Designing an antibody Fv against ribosome hibernation promotion factor

The target is ribosome hibernation promotion factor: MQIEISTRHGELSAAQQKYLSDKAEKLTKFGRLMAIEIAVAHEKNAWDVEILVSAEHKHDFVAREVGPTPEAATDQCLHKIENQLRRYKEKSQNHKGDVPQGGYPSRSGDQAQPGEPS

The starting heavy and light chains, each numbered sequentially: VH: QVQLQESGAGLVKPSETLSLTCGVAGGSISDYHHSWIRQPPGKGLEWIGEIAPGGSTDYNPSLKSRVTISVDTSKSQFSLKLSSVTAADTAVYYCARIELGDIFGDLSVYWGQGTLVTVSS VL: DIQMTQSPSILSASVGDRVTITCRASQSISNWLAWYQQKPGKAPTLVIYDASNLQSGVPSRFSGTESGTEFTLTISSLQPDDFATYYCQQRYDDVNTFGQGTKLEIK

The predicted pose of the binder on its target:
């Protein structure tokens, strides 16, 4: 699993990069993730952070937030992604007993749409 | 199968640092979460903390000021240090490996056998 | 942090009884609840994860259910091997709190 931080505008200190990386890594409590990509931009008086989480089987989870600091915007993004991951896992577990269809719905199930807030 | 074994001093003096190591055999240490749990004699389980594959940690708030969990991937080991111990830290200490599948996967938890650490003068 | 309250603390029962052990969370934890069994002198073993999923190798007489913040472990027909101490653990937040335990004793 790989965590990548990119900065399109502005700079992050070493301490800020560590903060973002450490916080994003806590998402691994939900299971094995393939990659976490954090894109940061500082424009005017705000920090724009976008986080993409890639799981197995092409499931992606995304959030974008704007905040007064990169840490604050990142925390908000991660909160949204955690909510998406919890819902996705709960729906997946509820479907373990739903067997009698031909072909398992292994592709992108509709109730498993990554990236929707709430 | 994954096997865990605690090791370290079984007797620690008050005010000193309790130090334990957990050896992990039968799998990569760097892909999983690892945890320390303790149990005072005749009492319940107390979660001490957990370390994620990339090294980030979470600790029990009541112990956070005194606890450090770390990983040595080259030795397939993770460790516990608990500073400034008192008799209240006397317990059986367990290490555990937490295997999370993908986000659709099952949970597995592998425990060491536990080691008693006594804090006494 | 999230507190887990188990009841009863001690449960006396006979072989063949149906027994229930309850764990209540201080806030919503969804289904992120595990049950462990511990025999004297041994490490705990996972019985149930995600509130109701039976761990591989665990007999089918064990089951778990949830209602709101209340979680129940049920053993439908108690066997001699089932006398042990049982713990719930929430895994919802970053601090994974255990309940205080329920000792299941032979009557």
């Amino acid at each position: 699993m790989q965590i990548e931080i990119s900065t399109r505008h502005g700079e992050l200190s070493a301490a800020q990069q560590k903060y973002l990386s450490d916080k994003a890594e806590k998402l691994t409590k939900f299971g094995r993730l393939m990659a976490i990509e954090i894109a940061v931009a500082h424009e005017k008086n705000a920090w724009d952070v976008e986080i993409l989480v890639s799981a197995e089987h092409k499931h992606d989870f995304v959030a974008r937030e704007v905040g007064p600091t990169p840490e604050a915007a990142t925390d908000q993004c991660l909160h949204k992604i955690e909510n998406q991951l919890r819902r996705y896992k709960e729906k997946s577990q509820n479907h373990k007993g739903d067997v009698p269809q031909g072909g398992y719905p292994s592709r992108s199930g509709d109730q498993a749409q990554p990236g929707e807030p709430s | 199968q994954v096997q865990l074994q605690e090791s370290g001093a079984g007797l620690v003096k008050p005010s000193e640092t309790l130090s334990l190591t957990c050896g992990v055999a039968g799998g990569s240490i760097s892909d999983y979460h690892h945890s320390w749990i303790r149990q005072p004699p005749g009492k319940g389980l107390e979660w001490i903390g957990e370390i994620a594959p990339g090294g980030s940690t979470d600790y029990n708030p009541s112990l956070k000021s005194r606890v450090t969990i770390s990983v040595d991937t080259s030795k397939s080991q993770f460790s516990l240090k608990l500073s400034s111990v008192t008799a209240a830290d006397t317990a059986v200490y367990y290490c555990a490996r937490i295997e999370l599948g993908d986000i659709f996967g099952d949970l597995s938890v592998y425990w060491g056998q536990g080691t008693l650490v006594t804090v006494s003068s | 942090d999230i507190q887990m309250t188990q009841s009863p603390s001690i449960l006396s029962a006979s072989v063949g009884d149906r027994v229930t052990i309850t764990c209540r969370a201080s806030q919503s934890i969804s289904n992120w609840l595990a049950w462990y069994q511990q025999k004297p002198g041994k490490a705990p073993t996972l019985v149930i994860y995600d509130a109701s999923n039976l761990q591989s190798g665990v007999p089918s007489r064990f089951s778990g259910t949830e209602s709101g913040t209340e979680f129940t472990l049920t053993i439908s027909s108690l066997q001699p091997d089932d006398f042990a101490t049982y713990y719930c653990q929430q895994r919802y937040d970053d601090v994974n709190t255990f309940g205080q335990g329920t000792k299941l004793e032979i009557k």

All structures here, and all verdicts on whether binding rises, falls or holds, are computed rather than measured.

1. Heavy Asp102 sits near the like-charged target Glu56, while light Tyr92 rests against target Arg86 and makes a backbone hydrogen bond to it. If we make heavy D102A and light Y92E, do we lose affinity? Result: Yes, predicted affinity falls sharply, and the starting design remains the incumbent. The complex cannot be modelled reliably, so contacts cannot show which substitution is responsible.

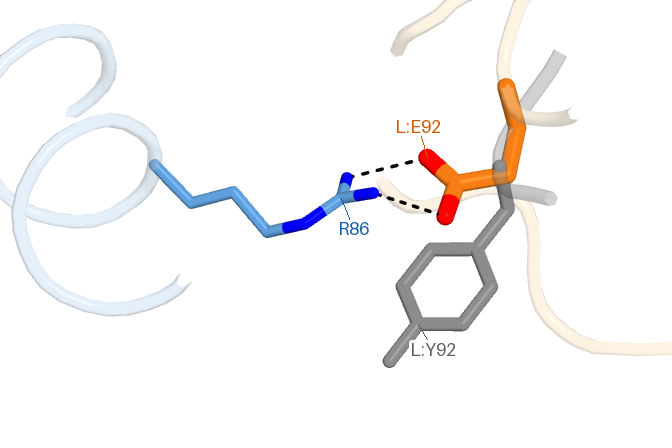
Light Y92E beside target Arg86, with the old side chain gray, the new one orange and the target blue. In every panel, a dashed line is a polar contact in that particular model; some don't hold up in repeat predictions, and the text doesn't count them.

2. Light Trp32, in CDR-L1, lies against target Phe30 and Lys89. Were the binder to carry light W32D, how would it fare? Result: It is predicted to bind better and becomes the incumbent. The aspartate forms salt bridges with target Arg86 and Lys89, suggesting that this basic patch prefers negative charge to aromatic bulk.

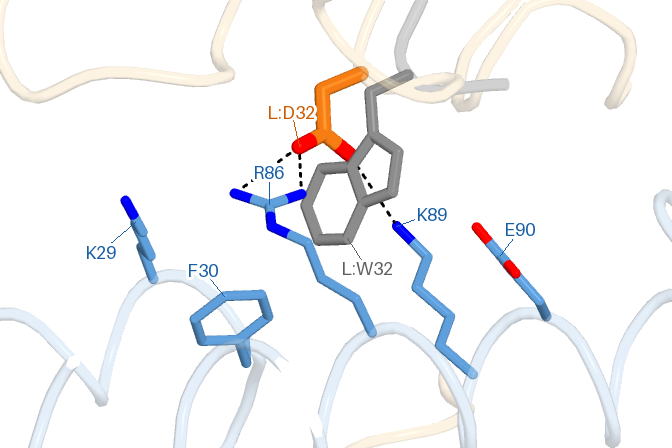
Light W32D with target Phe30, Arg86 and Lys89.

3. Heavy Ser56, in CDR-H2, touches target Asp22 and hydrogen-bonds to target Glu25 through both backbone and side chain. True or false: heavy S56G strengthens binding. Result: False; modelled binding weakens, and serine stays. Glycine holds no lasting contact, and light Asp94 loses its touch on target Lys26, although heavy His33 gains one on target Lys29. A side chain here probably helps seat the loop.

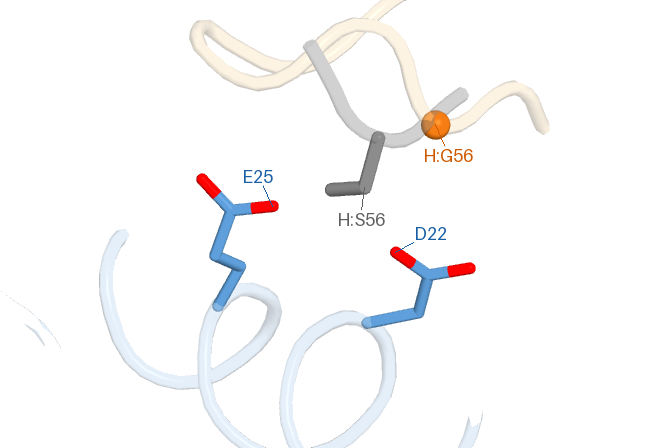
Heavy S56G with target Asp22 and Glu25.

4. Heavy Gly54 makes a backbone hydrogen bond to target Glu25, and light Ser30 grazes target Arg86 and Glu90. How would binding shift with heavy G54L and light S30D? Result: It is expected to strengthen, and both are carried forward. Leucine keeps the bond and nestles against target Met1, Gln2, Ile3 and Glu25. Aspartate pairs with target Arg86, despite approaching the acidic target Glu90. Added packing, charge pairing or both could explain the gain.

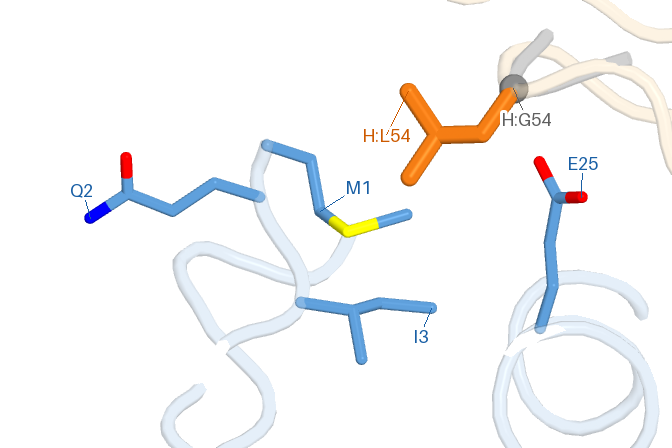
Heavy G54L with target Met1, Gln2, Ile3 and Glu25.

5. Heavy Ser56 now leans on target Asp22 and Glu25, still hydrogen-bonding to the latter. Does heavy S56V improve recognition? Result: No; predicted recognition is about the same, and the incumbent stands. Valine lacks the hydroxyl but keeps the packing and backbone bond, and reaches target Lys26. Taken with round 3, this suggests that filling the space matters more than the hydroxyl does.

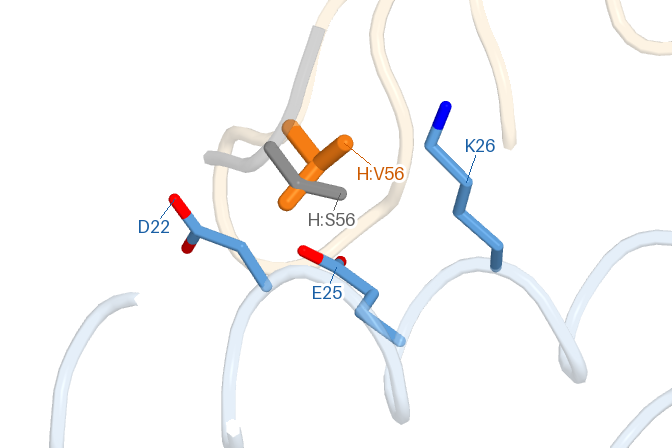
Heavy S56V with target Asp22, Glu25 and Lys26.

6. Heavy Ala52, in CDR-H2, touches target Glu25. Is heavy A52Y likely to harm binding? Result: No, it is predicted to help, and it joins the incumbent. Tyrosine spans target Glu25 and Lys26, while heavy Ser56 trades packing against target Glu25 for a hydrogen bond to target Asp22. The ring probably helps by covering more of the helix surface.

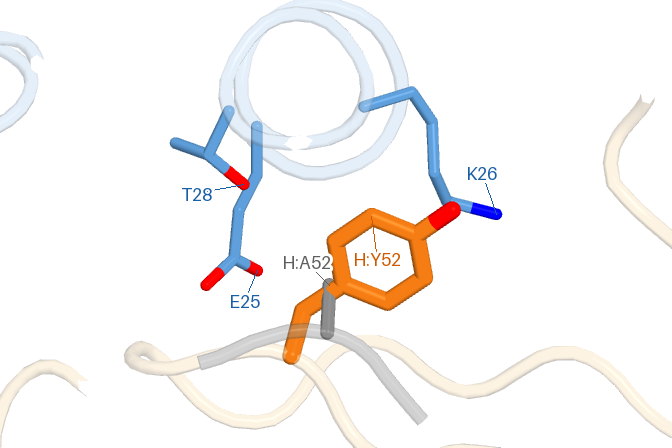
Heavy A52Y with target Glu25, Lys26 and Thr28.

7. Heavy Pro53 only brushes target Glu25 and Thr28. If we make heavy P53Y, do we lose affinity? Result: Yes, computed affinity falls, so proline stays. Tyrosine makes a backbone hydrogen bond to target Glu25 and lies against target Thr28, gains that do not explain the loss. Proline's rigidity may support the shape of CDR-H2.

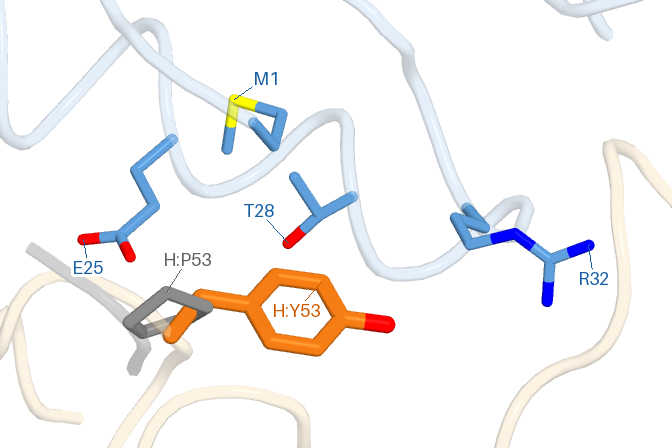
Heavy P53Y with target Glu25 and Thr28.

8. Heavy Asp102, in CDR-H3, presses against the similarly charged target Glu56. How would a binder carrying heavy D102Q fare against the incumbent? Result: It is predicted to be on par and is not adopted. Glutamine merely skims target Phe30, Gly31, Arg32 and Glu56. Either the repulsion costs little, or lost packing offsets its removal.

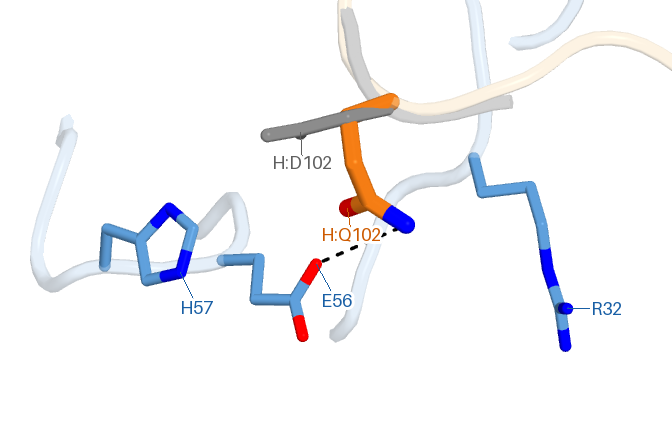
Heavy D102Q with target Arg32, Glu56 and His57.

9. Heavy Leu54 covers target Met1, Ile3 and Glu25, while heavy Ile103 sits among target Gly31, Leu33, Ala55, Leu85 and Tyr88. True or false: heavy L54G with heavy I103G strengthens binding. Result: False; predicted binding weakens, and neither is kept. Only backbone bonds remain at these positions, to target Glu25 and Ser92 respectively. The binder shifts, heavy Phe104 moves onto target Gly31 and Leu33, and heavy Gly101 loses its backbone bond with target Arg32. Lost nonpolar packing at either site could be responsible.

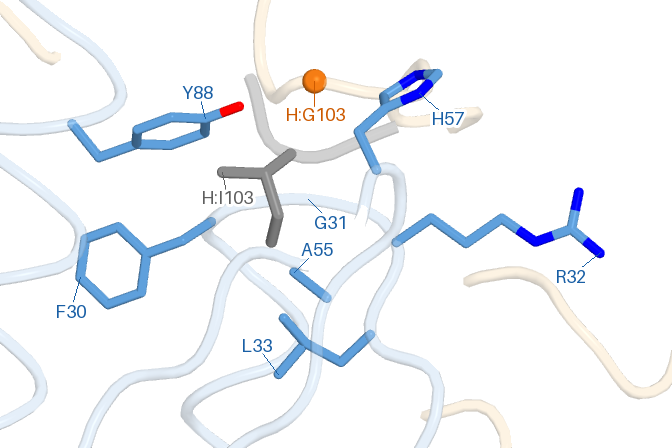
Heavy I103G with target Gly31, Leu33, Ala55 and Tyr88.

10. Heavy Leu54 lies against target Met1, Ile3 and Glu25, and light Asp32 pairs with target Arg86 and Lys89. How would binding shift with heavy L54R and light D32W? Result: It is expected to weaken, so the incumbent holds. Arginine keeps the leucine's contacts except target Met1, and tryptophan exchanges the salt bridges for contact with target Phe30. Round 2 suggests that losing the aspartate contributes, but the arginine's share is unknown.

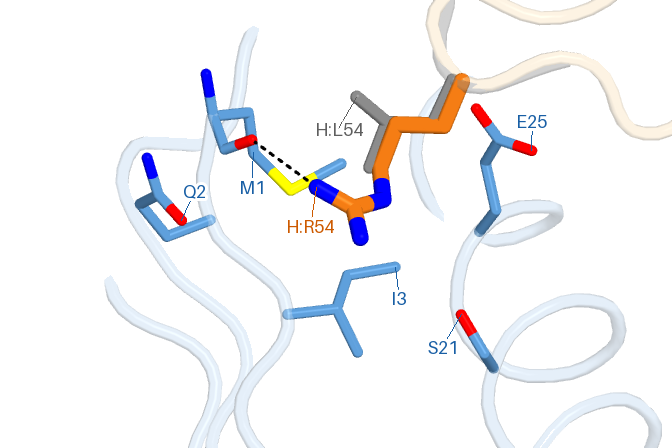
Heavy L54R with target Met1, Ile3 and Glu25.

11. Heavy Leu54 offers a nonpolar side chain to target Met1, Ile3 and Glu25. Does heavy L54H improve recognition? Result: No, modelled recognition worsens, and leucine stays. Histidine keeps contact with target Met1 and Glu25 and hydrogen-bonds to the former's backbone, but loses target Ile3. A polar bond seems a poor replacement for hydrophobic fit here.

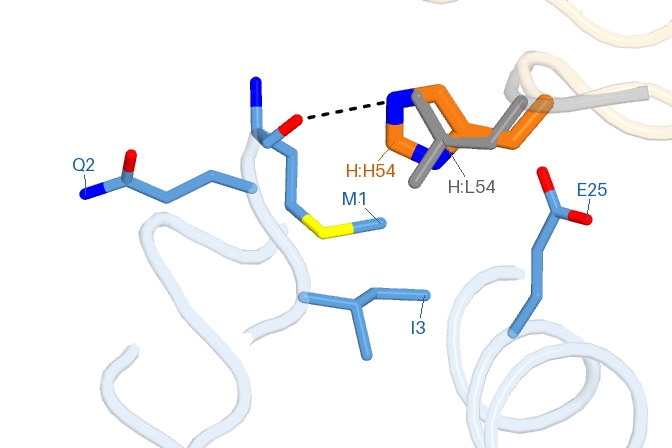
Heavy L54H with target Met1, Gln2, Ile3 and Glu25.

12. Heavy Ile103 occupies the patch around target Leu33 and Leu85, and heavy Phe104 rests on target Tyr88. Are heavy I103G and F104L together likely to harm binding? Result: Yes, they are predicted to be harmful and are dropped. Glycine scarcely reaches target Lys89 and Ser92, while leucine meets target Gly31, Phe61 and Tyr88. Heavy Gly101 again loses its bond with target Arg32. The parallel with round 9 points to the missing isoleucine, though neither round isolates it.

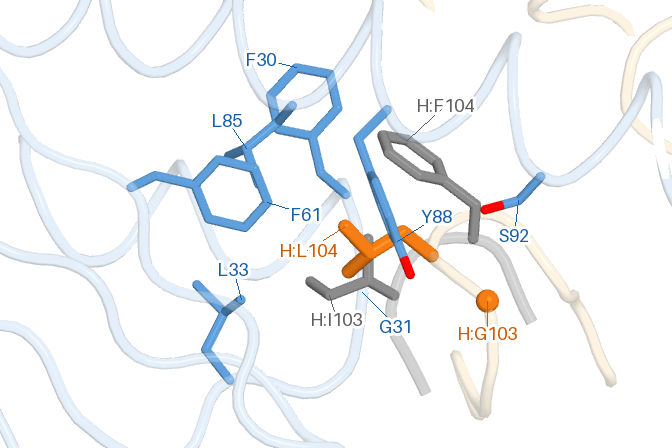
Heavy I103G and F104L with target Gly31, Leu33, Phe61, Leu85 and Tyr88.

13. Heavy His33, in CDR-H1, touches and hydrogen-bonds to target Thr28, while light Asp94, in CDR-L3, forms a salt bridge with target Lys29. If we make heavy H33T and light D94S, do we lose affinity? Result: Yes, predicted affinity drops, and the incumbent stands. Threonine hardly reaches target Thr28, serine finds no stable partner, and heavy Ser56 loses its bond to target Asp22. Any of these lost polar links may contribute.

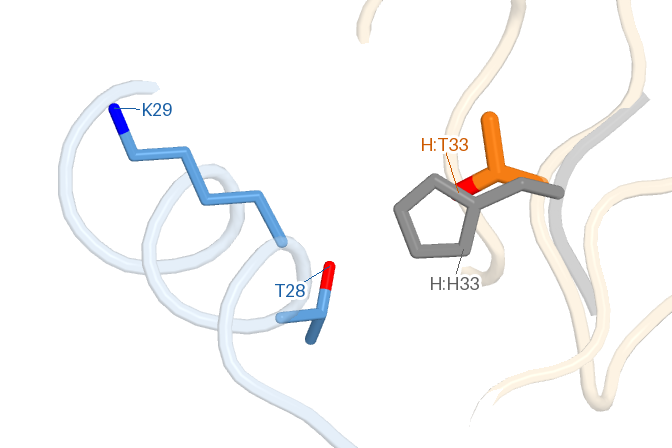
Heavy H33T with target Thr28 and Lys29.

14. Light Asn31, in CDR-L1, hydrogen-bonds to target Gln93. Were the binder to carry light N31M, how would it fare? Result: It is computed to be level with the incumbent, which stays. Methionine makes no persistent contact, so the hydrogen bond appears dispensable.

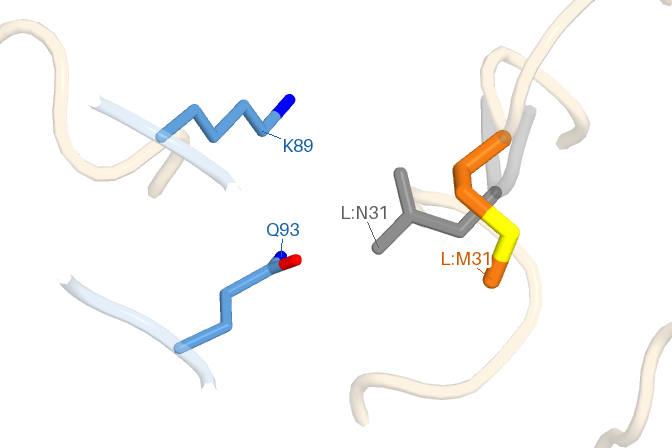
Light N31M with target Lys89 and Gln93.

15. Heavy His33 holds target Thr28 through packing and a hydrogen bond. True or false: heavy H33Q strengthens binding. Result: False; predicted binding gets weaker, and histidine is retained. Glutamine bonds to the backbone of target Thr28 but no longer packs there, suggesting that the ring's fit matters beyond hydrogen bonding.

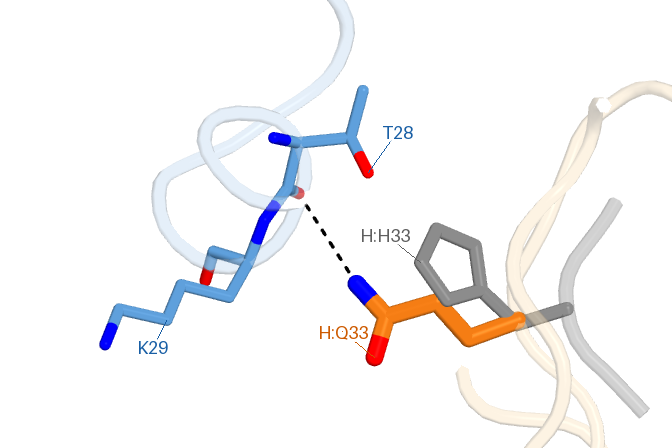
Heavy H33Q with target Thr28 and Lys29.

16. Heavy Tyr52 lies across target Glu25 and Lys26, and heavy Leu54 against target Met1, Ile3 and Glu25. How would binding shift with heavy Y52K and L54G? Result: It is expected to weaken greatly, and neither is adopted. Lysine still touches target Glu25 but brings positive charge near target Lys26, and glycine keeps only its backbone bond. Heavy Ser56 loses its bond to target Asp22, though light Asp94 gains a salt bridge with target Lys26. Repulsion and lost packing may both contribute.

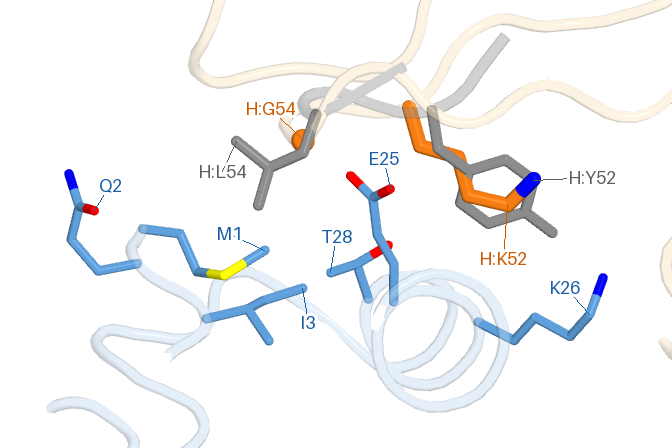
Heavy Y52K and L54G with target Met1, Ile3, Glu25 and Lys26.

The best design carries heavy A52Y and G54L with light S30D and W32D, and is predicted to bind far better than the start: VH: QVQLQESGAGLVKPSETLSLTCGVAGGSISDYHHSWIRQPPGKGLEWIGEIYPLGSTDYNPSLKSRVTISVDTSKSQFSLKLSSVTAADTAVYYCARIELGDIFGDLSVYWGQGTLVTVSS VL: DIQMTQSPSILSASVGDRVTITCRASQSIDNDLAWYQQKPGKAPTLVIYDASNLQSGVPSRFSGTESGTEFTLTISSLQPDDFATYYCQQRYDDVNTFGQGTKLEIK

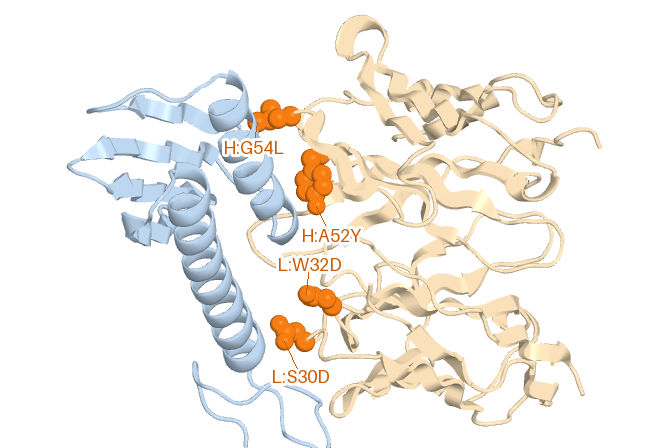
The final complex, with the target pale blue, the binder pale orange and side chains that differ from the start as orange spheres.

What does this target want from a binder? The predictions favor negative charge facing target Arg86 and Lys89, most clearly light Asp32 and possibly light Asp30. They favor an aromatic ring at heavy 52 over target Glu25 and Lys26, and a hydrophobic leucine at heavy 54 against target Met1 and Ile3. They also favor keeping heavy His33 on target Thr28, heavy Pro53, and a small side chain such as serine or valine at heavy 56. Heavy Ile103 in its nonpolar patch and light Asp94 beside target Lys29 look worth preserving, although that evidence comes from paired substitutions.

The predictions discourage glycine at the packing positions and histidine at heavy 54. Less certainly, they discourage lysine at heavy 52 and glutamate at light 92, each tried only within a pair. Heavy 102 tolerates glutamine and light 31 tolerates methionine, but neither brings a predicted gain.